# Side-chain replacements in a minibinder against sulfite oxidase

The target was sulfite oxidase from Candidatus Kryptonia, possibly a single domain of it.

Target sequence: MPFFIVQHRHESNNCPAKNPELGQMLLKHLASAKDYKIEIKSEGVVDGSHRLFLFVESESRENVENFMKPFSQFGEVEILSASLCESVVERGGC

Starting binder sequence: QNSSLSVLQKVNMMAQFLRQELVRSGLFSPEEVDRVVARIDELAAENFEANREEIISILEELAERADPDARETIEMFLAFLRRQ

Predicted complex (target, then binder):
């Protein structure tokens, strides 16, 4: 299954975690990933930075774009096709 | 003031999360959802204080039609608005 590394970056004044309802909506949205046909393998926010990283599996880039659509309205979203390190080693190349 | 989101920014963000859920539910056409979200954003941008109760009324009407997942999100949105 294709693997993607997703970064969302927002300005410091736009952090949804500062508002309890927005934070809950963000977590609820992340929990809904399977409804968009994606599987989040890991996620995290860089401490002291306004960058969210998601490591996801999905059959298509389009599913990832649809899932990230709300985030693109209040920050930048970058979606990168990627491979697990184990896969890279097994095939002998980046 | 500069260290936190404005009320308008919070309304816009909440509306974007709700939009996704309403469209995904299949109970609302994407066009209807876009019109409702645009109306909420317009009311907030025009004059949030004067229009807060109208935004609340719009969300309450949506909640009557929404599936349980979207209704949960609407209730979070309402909780925020009612504290303003």
């Amino acid at each position: 299954m294709p693997f993607f590394i997703v970064q969302h970056r927002h300005e410091s004044n736009n952090c949804p975690a500062k508002n309890p309802e927005l934070g809950q909506m963000l977590l609820k949205h992340l929990a809904s990933a399977k409804d968009y046909k994606i599987e989040i393998k890991s996620e995290g926010v860089v401490d002291g930075s306004h960058r969210l990283f998601l490591f996801v599996e999905s059959e298509s880039r389009e599913n990832v774009e649809n899932f990230m659509k709300p985030f693109s309205q209040f920050g930048e979203v970058e979606i990168l096709s990627a491979s697990l390190c184990e896969s890279v080693v097994e095939r002998g190349g980046c | 003031q500069n260290s936190s989101l404005s009320v308008l920014q919070k309304v816009n963000m909440m509306a974007q999360f709700l939009r996704q859920e309403l469209v995904r539910s299949g109970l609302f056409s994407p066009e209807e959802v876009d019109r409702v979200v645009a109306r909420i954003d317009e009311l907030a941008a025009e004059n949030f204080e004067a229009n807060r109760e109208e935004i609340i009324s719009i969300l309450e009407e949506l909640a009557e039609r929404a599936d349980p997942d979207a209704r949960e999100t609407i209730e979070m949105f309402l909780a925020f608005l009612r504290r303003q």

All structures and binding outcomes below were computed, and none was tested experimentally.

## Helices 1 and 4 of the binder

The Met14Glu/Phe17Leu/Gln20Asn/Glu21Phe candidate's engagement with the target likely faded sharply, and it could not be placed reliably. All four replacements lay in helix 1. In the starting design, Met14 had touched target Glu21, Leu22 and Met25, while Phe17 occupied a largely hydrophobic patch formed by target Leu22, Met25, Leu26, His29, Pro70 and Phe74. Binder Gln20 had hydrogen-bonded to the backbone of target Asn66, and binder Glu21 had paired with target Lys28. Introducing an acid beside this patch while shrinking its occupant was plausibly costly. The starting design remained the parent sequence.

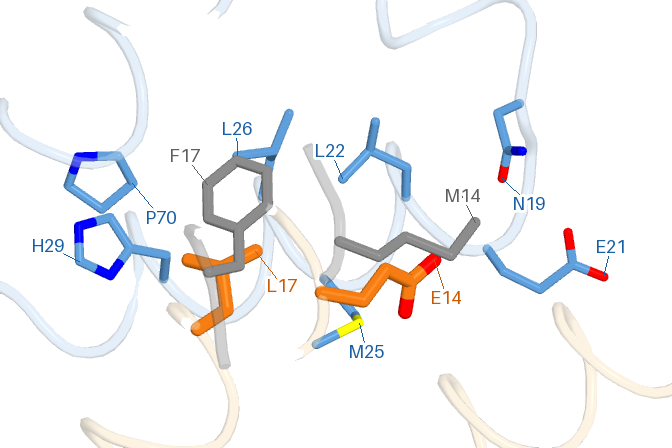
Phe17Leu and Met14Glu near target Glu21, Leu22, Met25 and His29, with old side chains gray, new ones orange and target residues blue. Here and below, any dashes link polar atoms that lie close in one sampled model; a bond that most other predictions lack is treated as absent in the text.

With Gln20Tyr/Arg24His/Met76Asn, the complex was predicted to form far less readily, again without a dependable structure. Arg24 of helix 1 had made a salt bridge to target Asp35 and a hydrogen bond to target Tyr36, which a shorter, mostly neutral histidine would struggle to reproduce. Asparagine was likewise a poor chemical substitute for Met76 of helix 4, which had rested against target Glu21, Gln24 and Met25. The candidate was discarded.

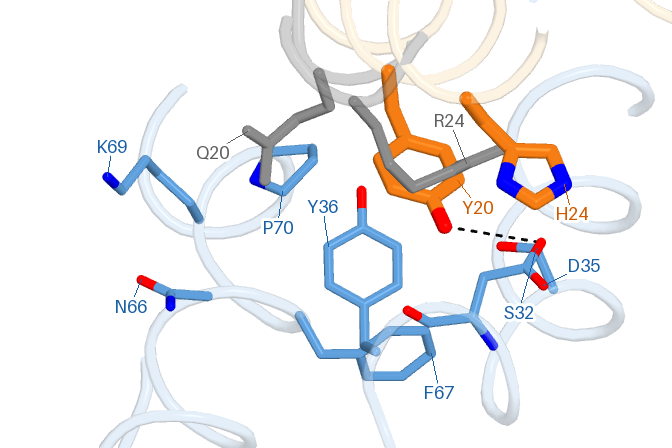
Gln20Tyr and Arg24His near target Asp35, Tyr36, Asn66 and Pro70.

For Gln16Ala/Asp69Pro/Met76Leu/Phe80Leu, the computed verdict was an improved binder. Ala16 in helix 1 kept the contact with target Gln73 and added Pro70. In helix 4, Pro69 preserved a backbone hydrogen bond to target Lys28, Leu76 stayed against target Gln24 and Met25, and Leu80 reached target Leu22 as well as Glu21. Compact nonpolar side chains may have seated the helices better, even though the salt bridges of binder Arg24 and Glu72 were lost. No replacement could be credited alone, and all four entered the parent sequence.

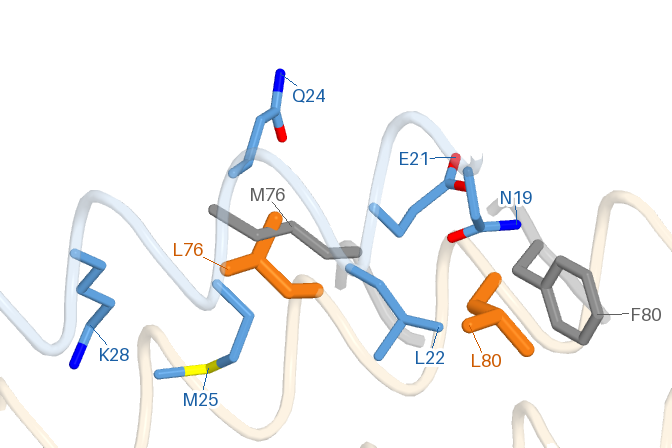
Met76Leu and Phe80Leu beside target Glu21, Leu22, Gln24 and Met25.

Following Ser3Leu/Glu72Asp/Leu76Phe/Ala79Gly, predicted affinity turned out lower. Leu3 in the N-terminal loop gained a backbone hydrogen bond to target Lys18, Asp72 retained contact with target Lys28, and Phe76 extended to that lysine too. However, binder Glu21 lost its salt bridge to it. That loss, or the flexibility of glycine within helix 4, may have outweighed the additions, and the parent sequence was kept.

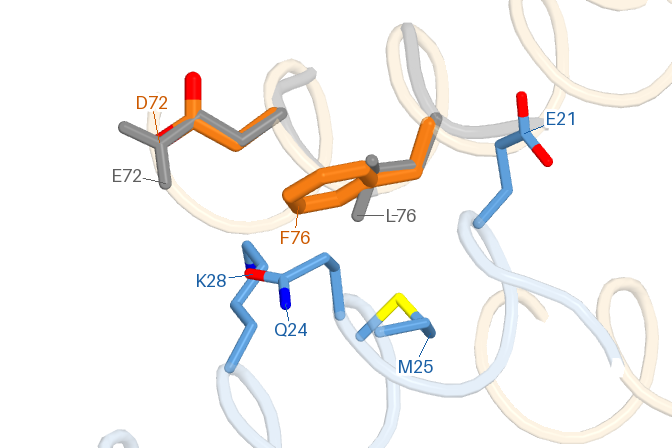
Leu76Phe and Glu72Asp beside target Gln24, Met25 and Lys28.

## The N-terminal loop and helix 1

For modelled binding, Gln1Thr/Ser3Met/Lys10Glu was harmful. Position 1 stayed clear of the target, and Met3 only grazed it. Glu10 in helix 1 kept the lysine's contact with target Leu22 and added a hydrogen bond to target Asn19, while binder Arg83 lost its packing against target Glu21. These contacts did not clearly explain the decline, although the charge reversal near that target glutamate was a possible cause. The replacements were dropped.

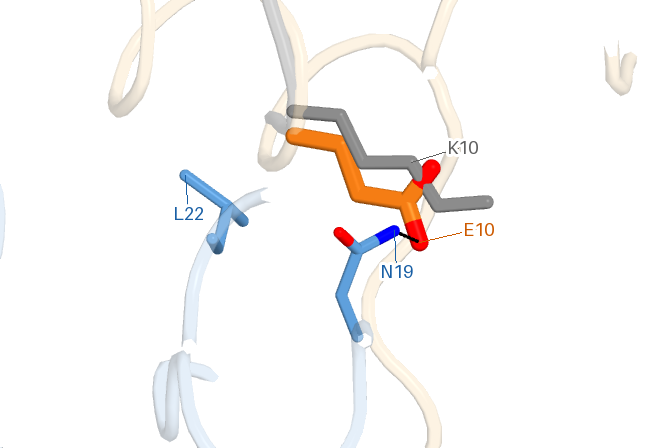
Lys10Glu beside target Asn19 and Leu22.

Given Lys10Asn/Phe17Gln/Arg24Tyr, predicted binding dropped steeply, leaving no credible arrangement of the complex. Phe17 had been surrounded by target Met25, Leu26, His29, Pro70, Phe71 and Phe74, a setting that offers a polar amide little compensation for shedding water. The candidate also gave up the long cationic side chains next to target Leu22 and Asp35, and it was rejected.

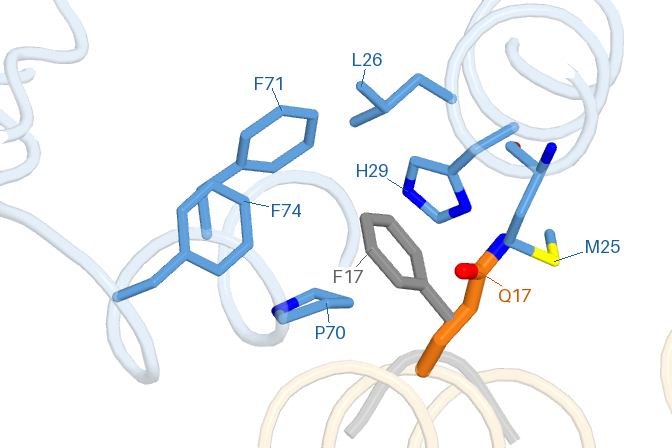
Phe17Gln, laid onto the earlier design's pose, among target Met25, Leu26, His29, Pro70, Phe71 and Phe74.

The Met14Ala candidate's engagement with the target likely intensified. Methionine had contacted target Glu21, Leu22 and Met25, whereas alanine touched only Met25. Elsewhere, binder Gln20 gained contact with target His29 and a few other contacts lapsed. Because this replacement stood alone, the benefit could be assigned to it. The likely inference was that space here was tight and a methyl group let helix 1 settle more comfortably. Ala14 joined the parent sequence.

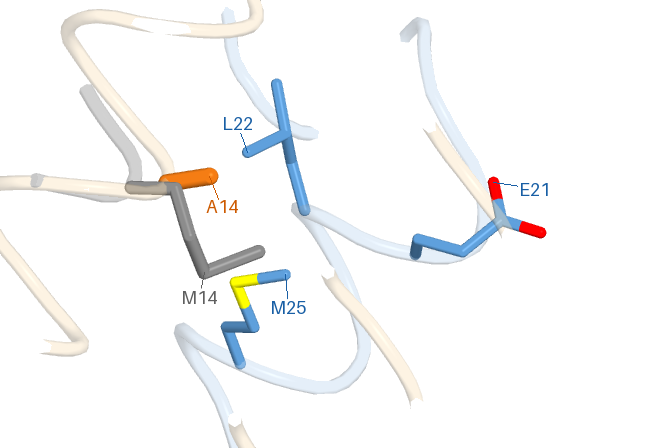
Met14Ala facing target Glu21, Leu22 and Met25.

With Leu5Trp/Phe77Tyr/Ala79Leu, the complex was expected to form much less readily. Trp5 added target Pro16 to the loop's contacts with target Asn14 and Cys15, but binder Gln9 lost its hydrogen bond to the backbone of target Asn13. In helix 4, Tyr77 remained marginal to the interface and Leu79 still touched target Glu21. The indole may have disturbed the loop region, though the contacts hardly accounted for so large a fall. The parent sequence stood.

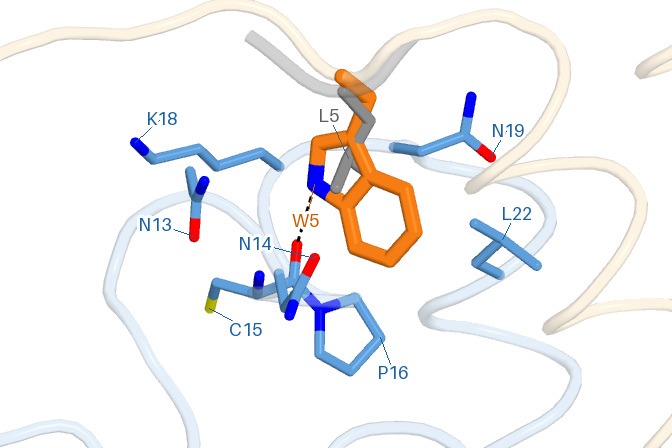
Leu5Trp beside target Asn13, Asn14, Cys15 and Pro16.

## Around target Lys28 and Tyr36

For Phe17Trp/Arg24Ala/Glu72Arg/Arg83Leu, the predicted verdict was a severely impaired binder. Trp17 kept the phenylalanine's neighbors and added target Phe71, but the other replacements each removed a salt bridge present in the parent model. Ala24 could not reach target Asp35, and Leu83 in helix 4 merely brushed target Glu21. Arg72, despite a new hydrogen bond to target Gln24, set a positive charge against target Lys28. Lost charge complementarity was a plausible explanation, and nothing was carried forward.

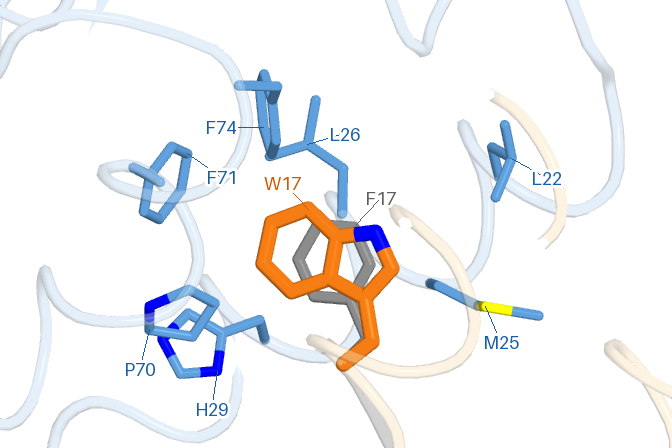
Phe17Trp among target Met25, Leu26, His29, Pro70, Phe71 and Phe74.

Computed affinity following Leu5Ala/Gln20Met/Leu76Phe/Arg83Lys was essentially unchanged. Ala5 withdrew from the target loop. Met20 traded hydrogen bonds to target Tyr36 and Asn66 for broader packing against target His29, Tyr36, Lys69 and Pro70. Phe76 matched the leucine's contacts, and Lys83 preserved the salt bridge to target Glu21. Either these replacements were each tolerable or their effects cancelled. With no advantage predicted, the parent sequence was retained.

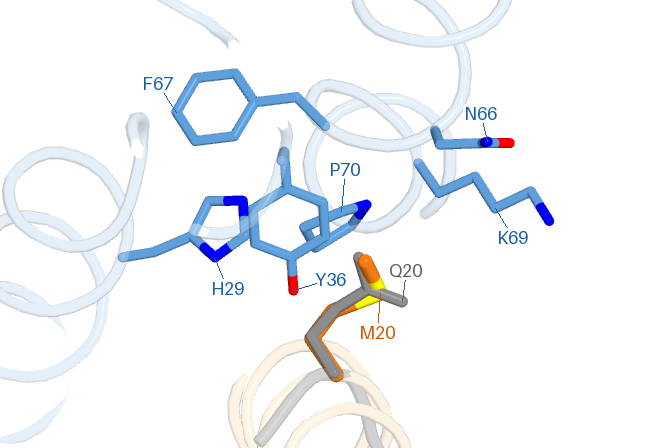
Gln20Met near target His29, Tyr36, Asn66, Lys69 and Pro70.

For predicted binding, Leu18Ala/Thr73Met/Ala79Arg was beneficial. In helix 4, Thr73 had touched only target Met25, whereas the longer, flexible Met73 also reached target Lys28 and His29. Arg79 kept the contact with target Glu21, now with a complementary charge, and hydrogen-bonded to target Gln24. Ala18 in helix 1 lay just within reach of target Met25. Binder Glu21 and Pro69 lost their bonds to target Lys28, but binder Gln20 engaged target Tyr36 more fully. The extended helix 4 contacts probably helped, although their shares could not be separated. This candidate became the parent sequence.

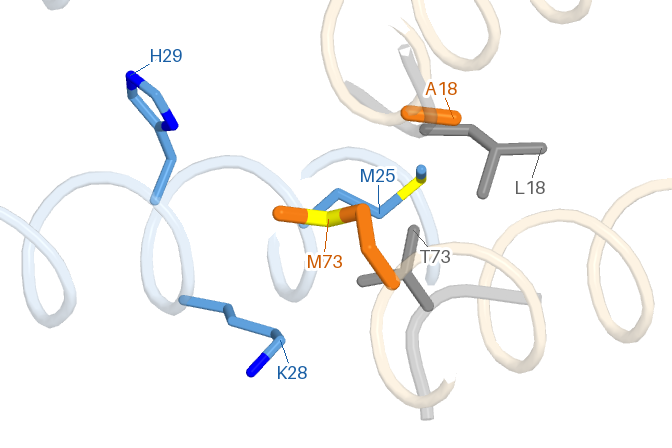
Thr73Met and Leu18Ala near target Met25, Lys28 and His29.

Given Lys10Arg/Gln20Glu/Asp41Gln, modelled binding dropped. Arg10 touched target Leu22 as lysine had, and position 41 in helix 2 stayed off the interface. Glu20 lost the hydrogen bond to the backbone of target Asn66, consistent with a carboxylate being unable to donate one. Neighboring binder Glu21 also lost its hydrogen bonds to target Ser32 and Tyr36. Disruption of this polar network seemed the likeliest cause, and the candidate was set aside.

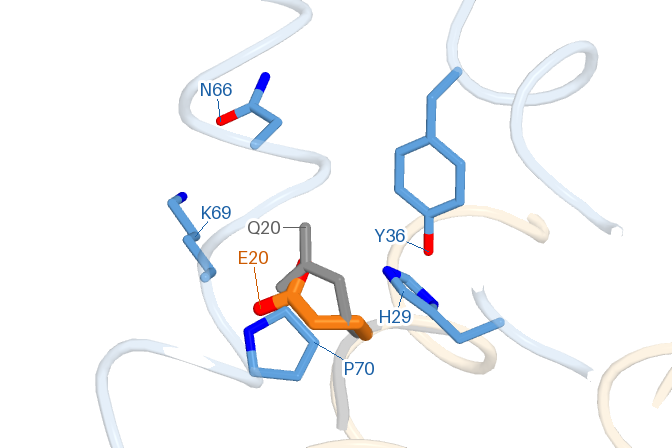
Gln20Glu near target Tyr36, Asn66, Lys69 and Pro70.

## The center of helix 1 and its flanks

The Met13Leu/Ala16Phe/Glu21Thr/Pro69Ala candidate's engagement with the target likely faded greatly. Leu13 kept target Leu22 and Phe74 and gained Gln73, but no longer reached target Asn14 or Pro16. Phe16 added contact with target Lys69, while Thr21 and Ala69 made no lasting contact, forfeiting the glutamate's bonds to target Ser32 and Tyr36. Binder Phe17 also parted from target Phe71 and Phe74, suggesting that the altered neighbors had shifted it within its patch. None of these replacements was kept.

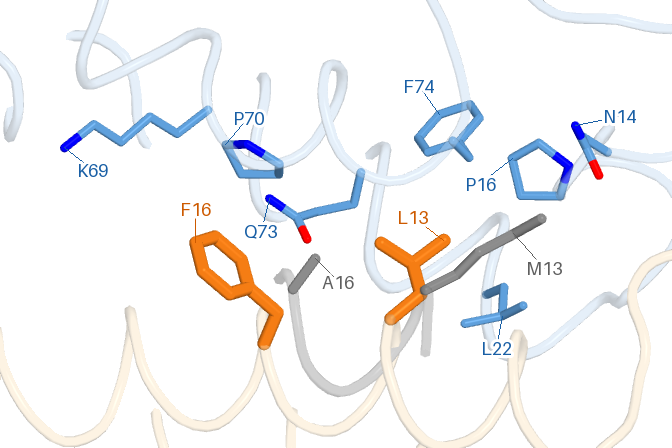
Met13Leu and Ala16Phe near target Pro16, Leu22, Pro70, Gln73 and Phe74.

With Phe17Asn/Arg24Tyr/Leu76Phe/Arg79Met, the complex was predicted to form far less readily, and its geometry was uncertain. Asn17 put a small polar group in place of the central ring, Tyr24 removed the charge beside target Asp35, and Met79 could not repeat the arginine's hydrogen bond to target Gln24. Phe76, previously part of a neutral candidate, was a less likely culprit. The parent sequence was unchanged.

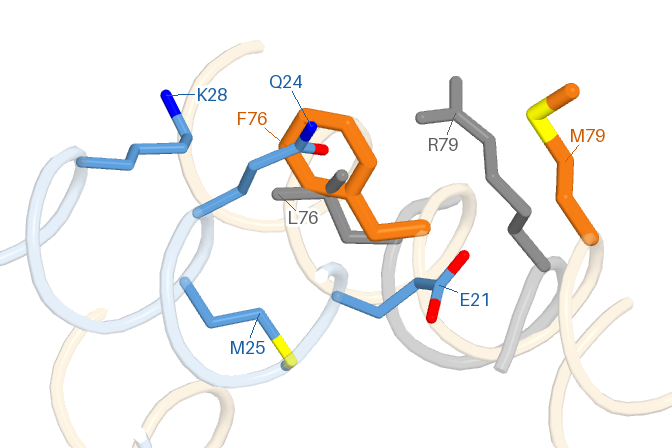
Leu76Phe and Arg79Met, laid onto the earlier design's pose, near target Glu21, Gln24, Met25 and Lys28.

For Ala16Phe/Gln20Met/Glu21Ala/Leu76Phe, the computed verdict was a greatly impaired binder, with no trustworthy placement on the target. Met20 and Phe76 had been tolerated together in an earlier background. Suspicion therefore fell more on the bulk of Phe16 beside target Pro70 and Gln73, and on Ala21, which could not hydrogen-bond to target Ser32 or Tyr36. The candidate was discarded.

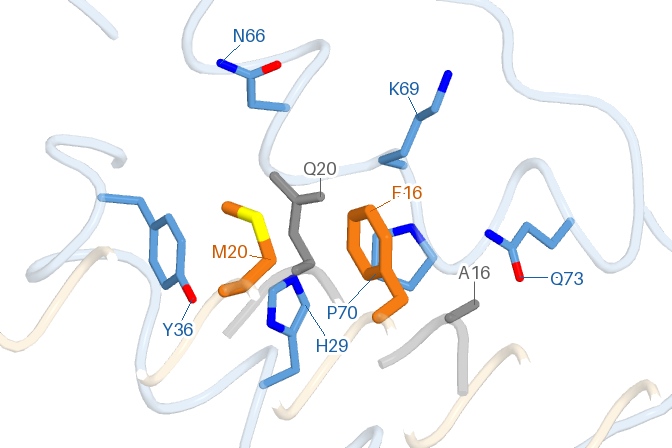
Gln20Met and Ala16Phe, with target Tyr36, Asn66, Lys69, Pro70 and Gln73.

Following Ala14Leu, predicted affinity turned out far lower. Leucine touched target Leu22 in addition to Met25, but binder Leu80 lost its own contact with that leucine. Together with the earlier Met14Ala result, this suggested crowding where the two binder helices met the target, so that more contact at position 14 meant a poorer overall fit. Alanine was retained.

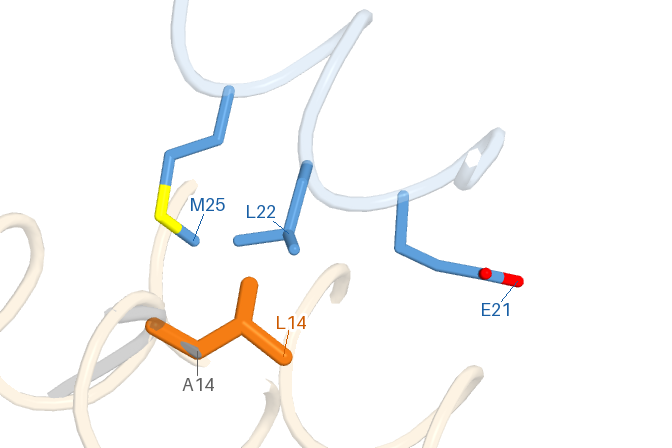
Ala14Leu facing target Glu21, Leu22 and Met25.

For modelled binding, Ser3Thr/Ala14Asp/Phe77His was very harmful, and no reliable complex emerged. Ser3 and Phe77 had only skimmed target Lys18 and Met25, respectively, although the histidine might have disturbed the binder's own packing. Asp14 would have brought both bulk and charge into the confined space against target Met25. The replacements were rejected.

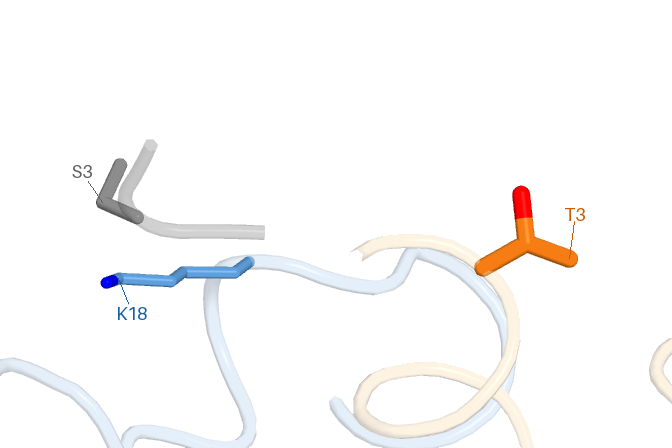
Ser3Thr near target Lys18, laid onto the earlier design's pose.

Given Lys10Tyr/Phe17Trp/Gln20Glu/Arg83Asn, predicted binding dropped sharply. Tyr10 added contact with target Asn19, and Trp17 spread to target Pro16 and Leu22. Meanwhile, Glu20 lost the bonds to target Tyr36 and Asn66, and Asn83 reduced the salt bridge with target Glu21 to a hydrogen bond. The larger rings apparently failed to offset these polar losses and may themselves have fitted poorly. The parent sequence stood.

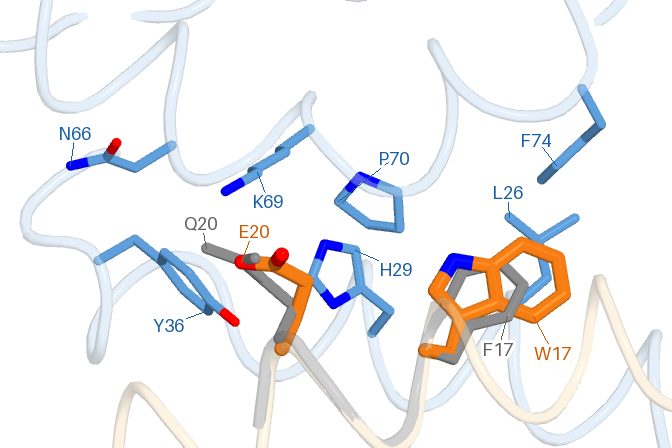
Phe17Trp and Gln20Glu near target Leu26, His29, Tyr36, Asn66, Pro70 and Phe74.

The Gln9His/Met13Tyr/Ala14Asn/Phe17Tyr candidate's engagement with the target likely faded severely, and its position could not be established. In the parent sequence, Gln9 had hydrogen-bonded to target Asn13 and Asn14, and the other three residues had formed the nonpolar face of helix 1. The replacements made that face both larger and more polar, which probably suited target Leu22, Met25 and Phe74 poorly. This candidate was also discarded.

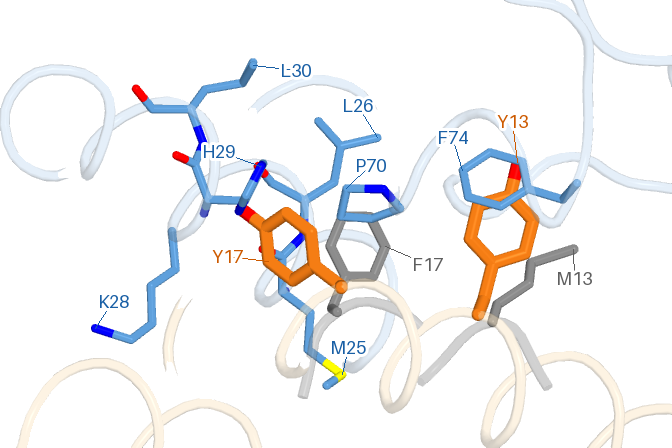
Phe17Tyr and Met13Tyr, laid onto the earlier design's pose, near target Met25, Leu26, His29, Pro70 and Phe74.

## The interface as a whole

The best design overall carried Met14Ala/Gln16Ala/Leu18Ala/Asp69Pro/Thr73Met/Met76Leu/Ala79Arg/Phe80Leu. It was predicted to bind far better than the starting design, and its interface was modelled with confidence.

Final binder sequence: QNSSLSVLQKVNMAAAFARQELVRSGLFSPEEVDRVVARIDELAAENFEANREEIISILEELAERADPPAREMIELFLRLLRRQ

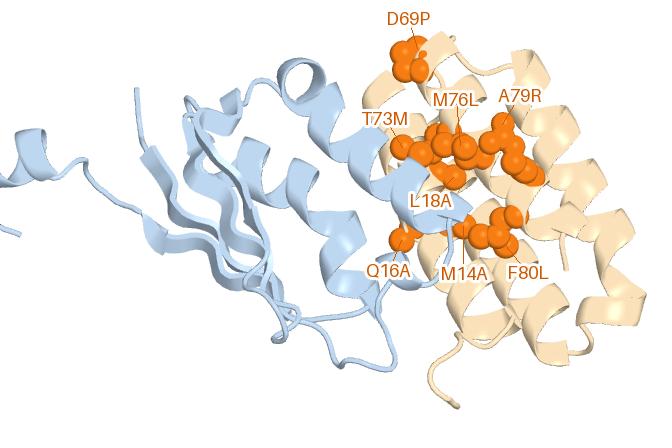
The final complex, with the target in pale blue, the binder in pale orange and side chains that differ from the start as orange spheres.

On helix 1, the predictions favored Phe17 in the patch around target Met25, Leu26, Pro70 and Phe74, supported by Met13 and flanked by alanines at 14 and 16. Only position 14 was tested in isolation, and there alanine outperformed both methionine and leucine. Every candidate that altered Phe17 fared far worse, though always with other replacements present.

Around this core, the favored binder residues were Gln9 for hydrogen bonds to the target loop, Lys10 against target Leu22, an uncharged glutamine at 20 near target Asn66, Glu21 for target Ser32 and Tyr36, and Arg24 beside target Asp35. On helix 4, the predictions favored Met73, Leu76 and Leu80 along the target helix bearing Leu22 and Met25, an acid at 72 facing target Lys28, and positive charges at 79 and 83 near target Glu21.

The predictions argued against bulk at binder positions 14 and 16, polar or enlarged side chains at 17, an acid at 20, and removal of the charged side chains that complemented the target. Additional contacts alone were a poor guide to predicted affinity.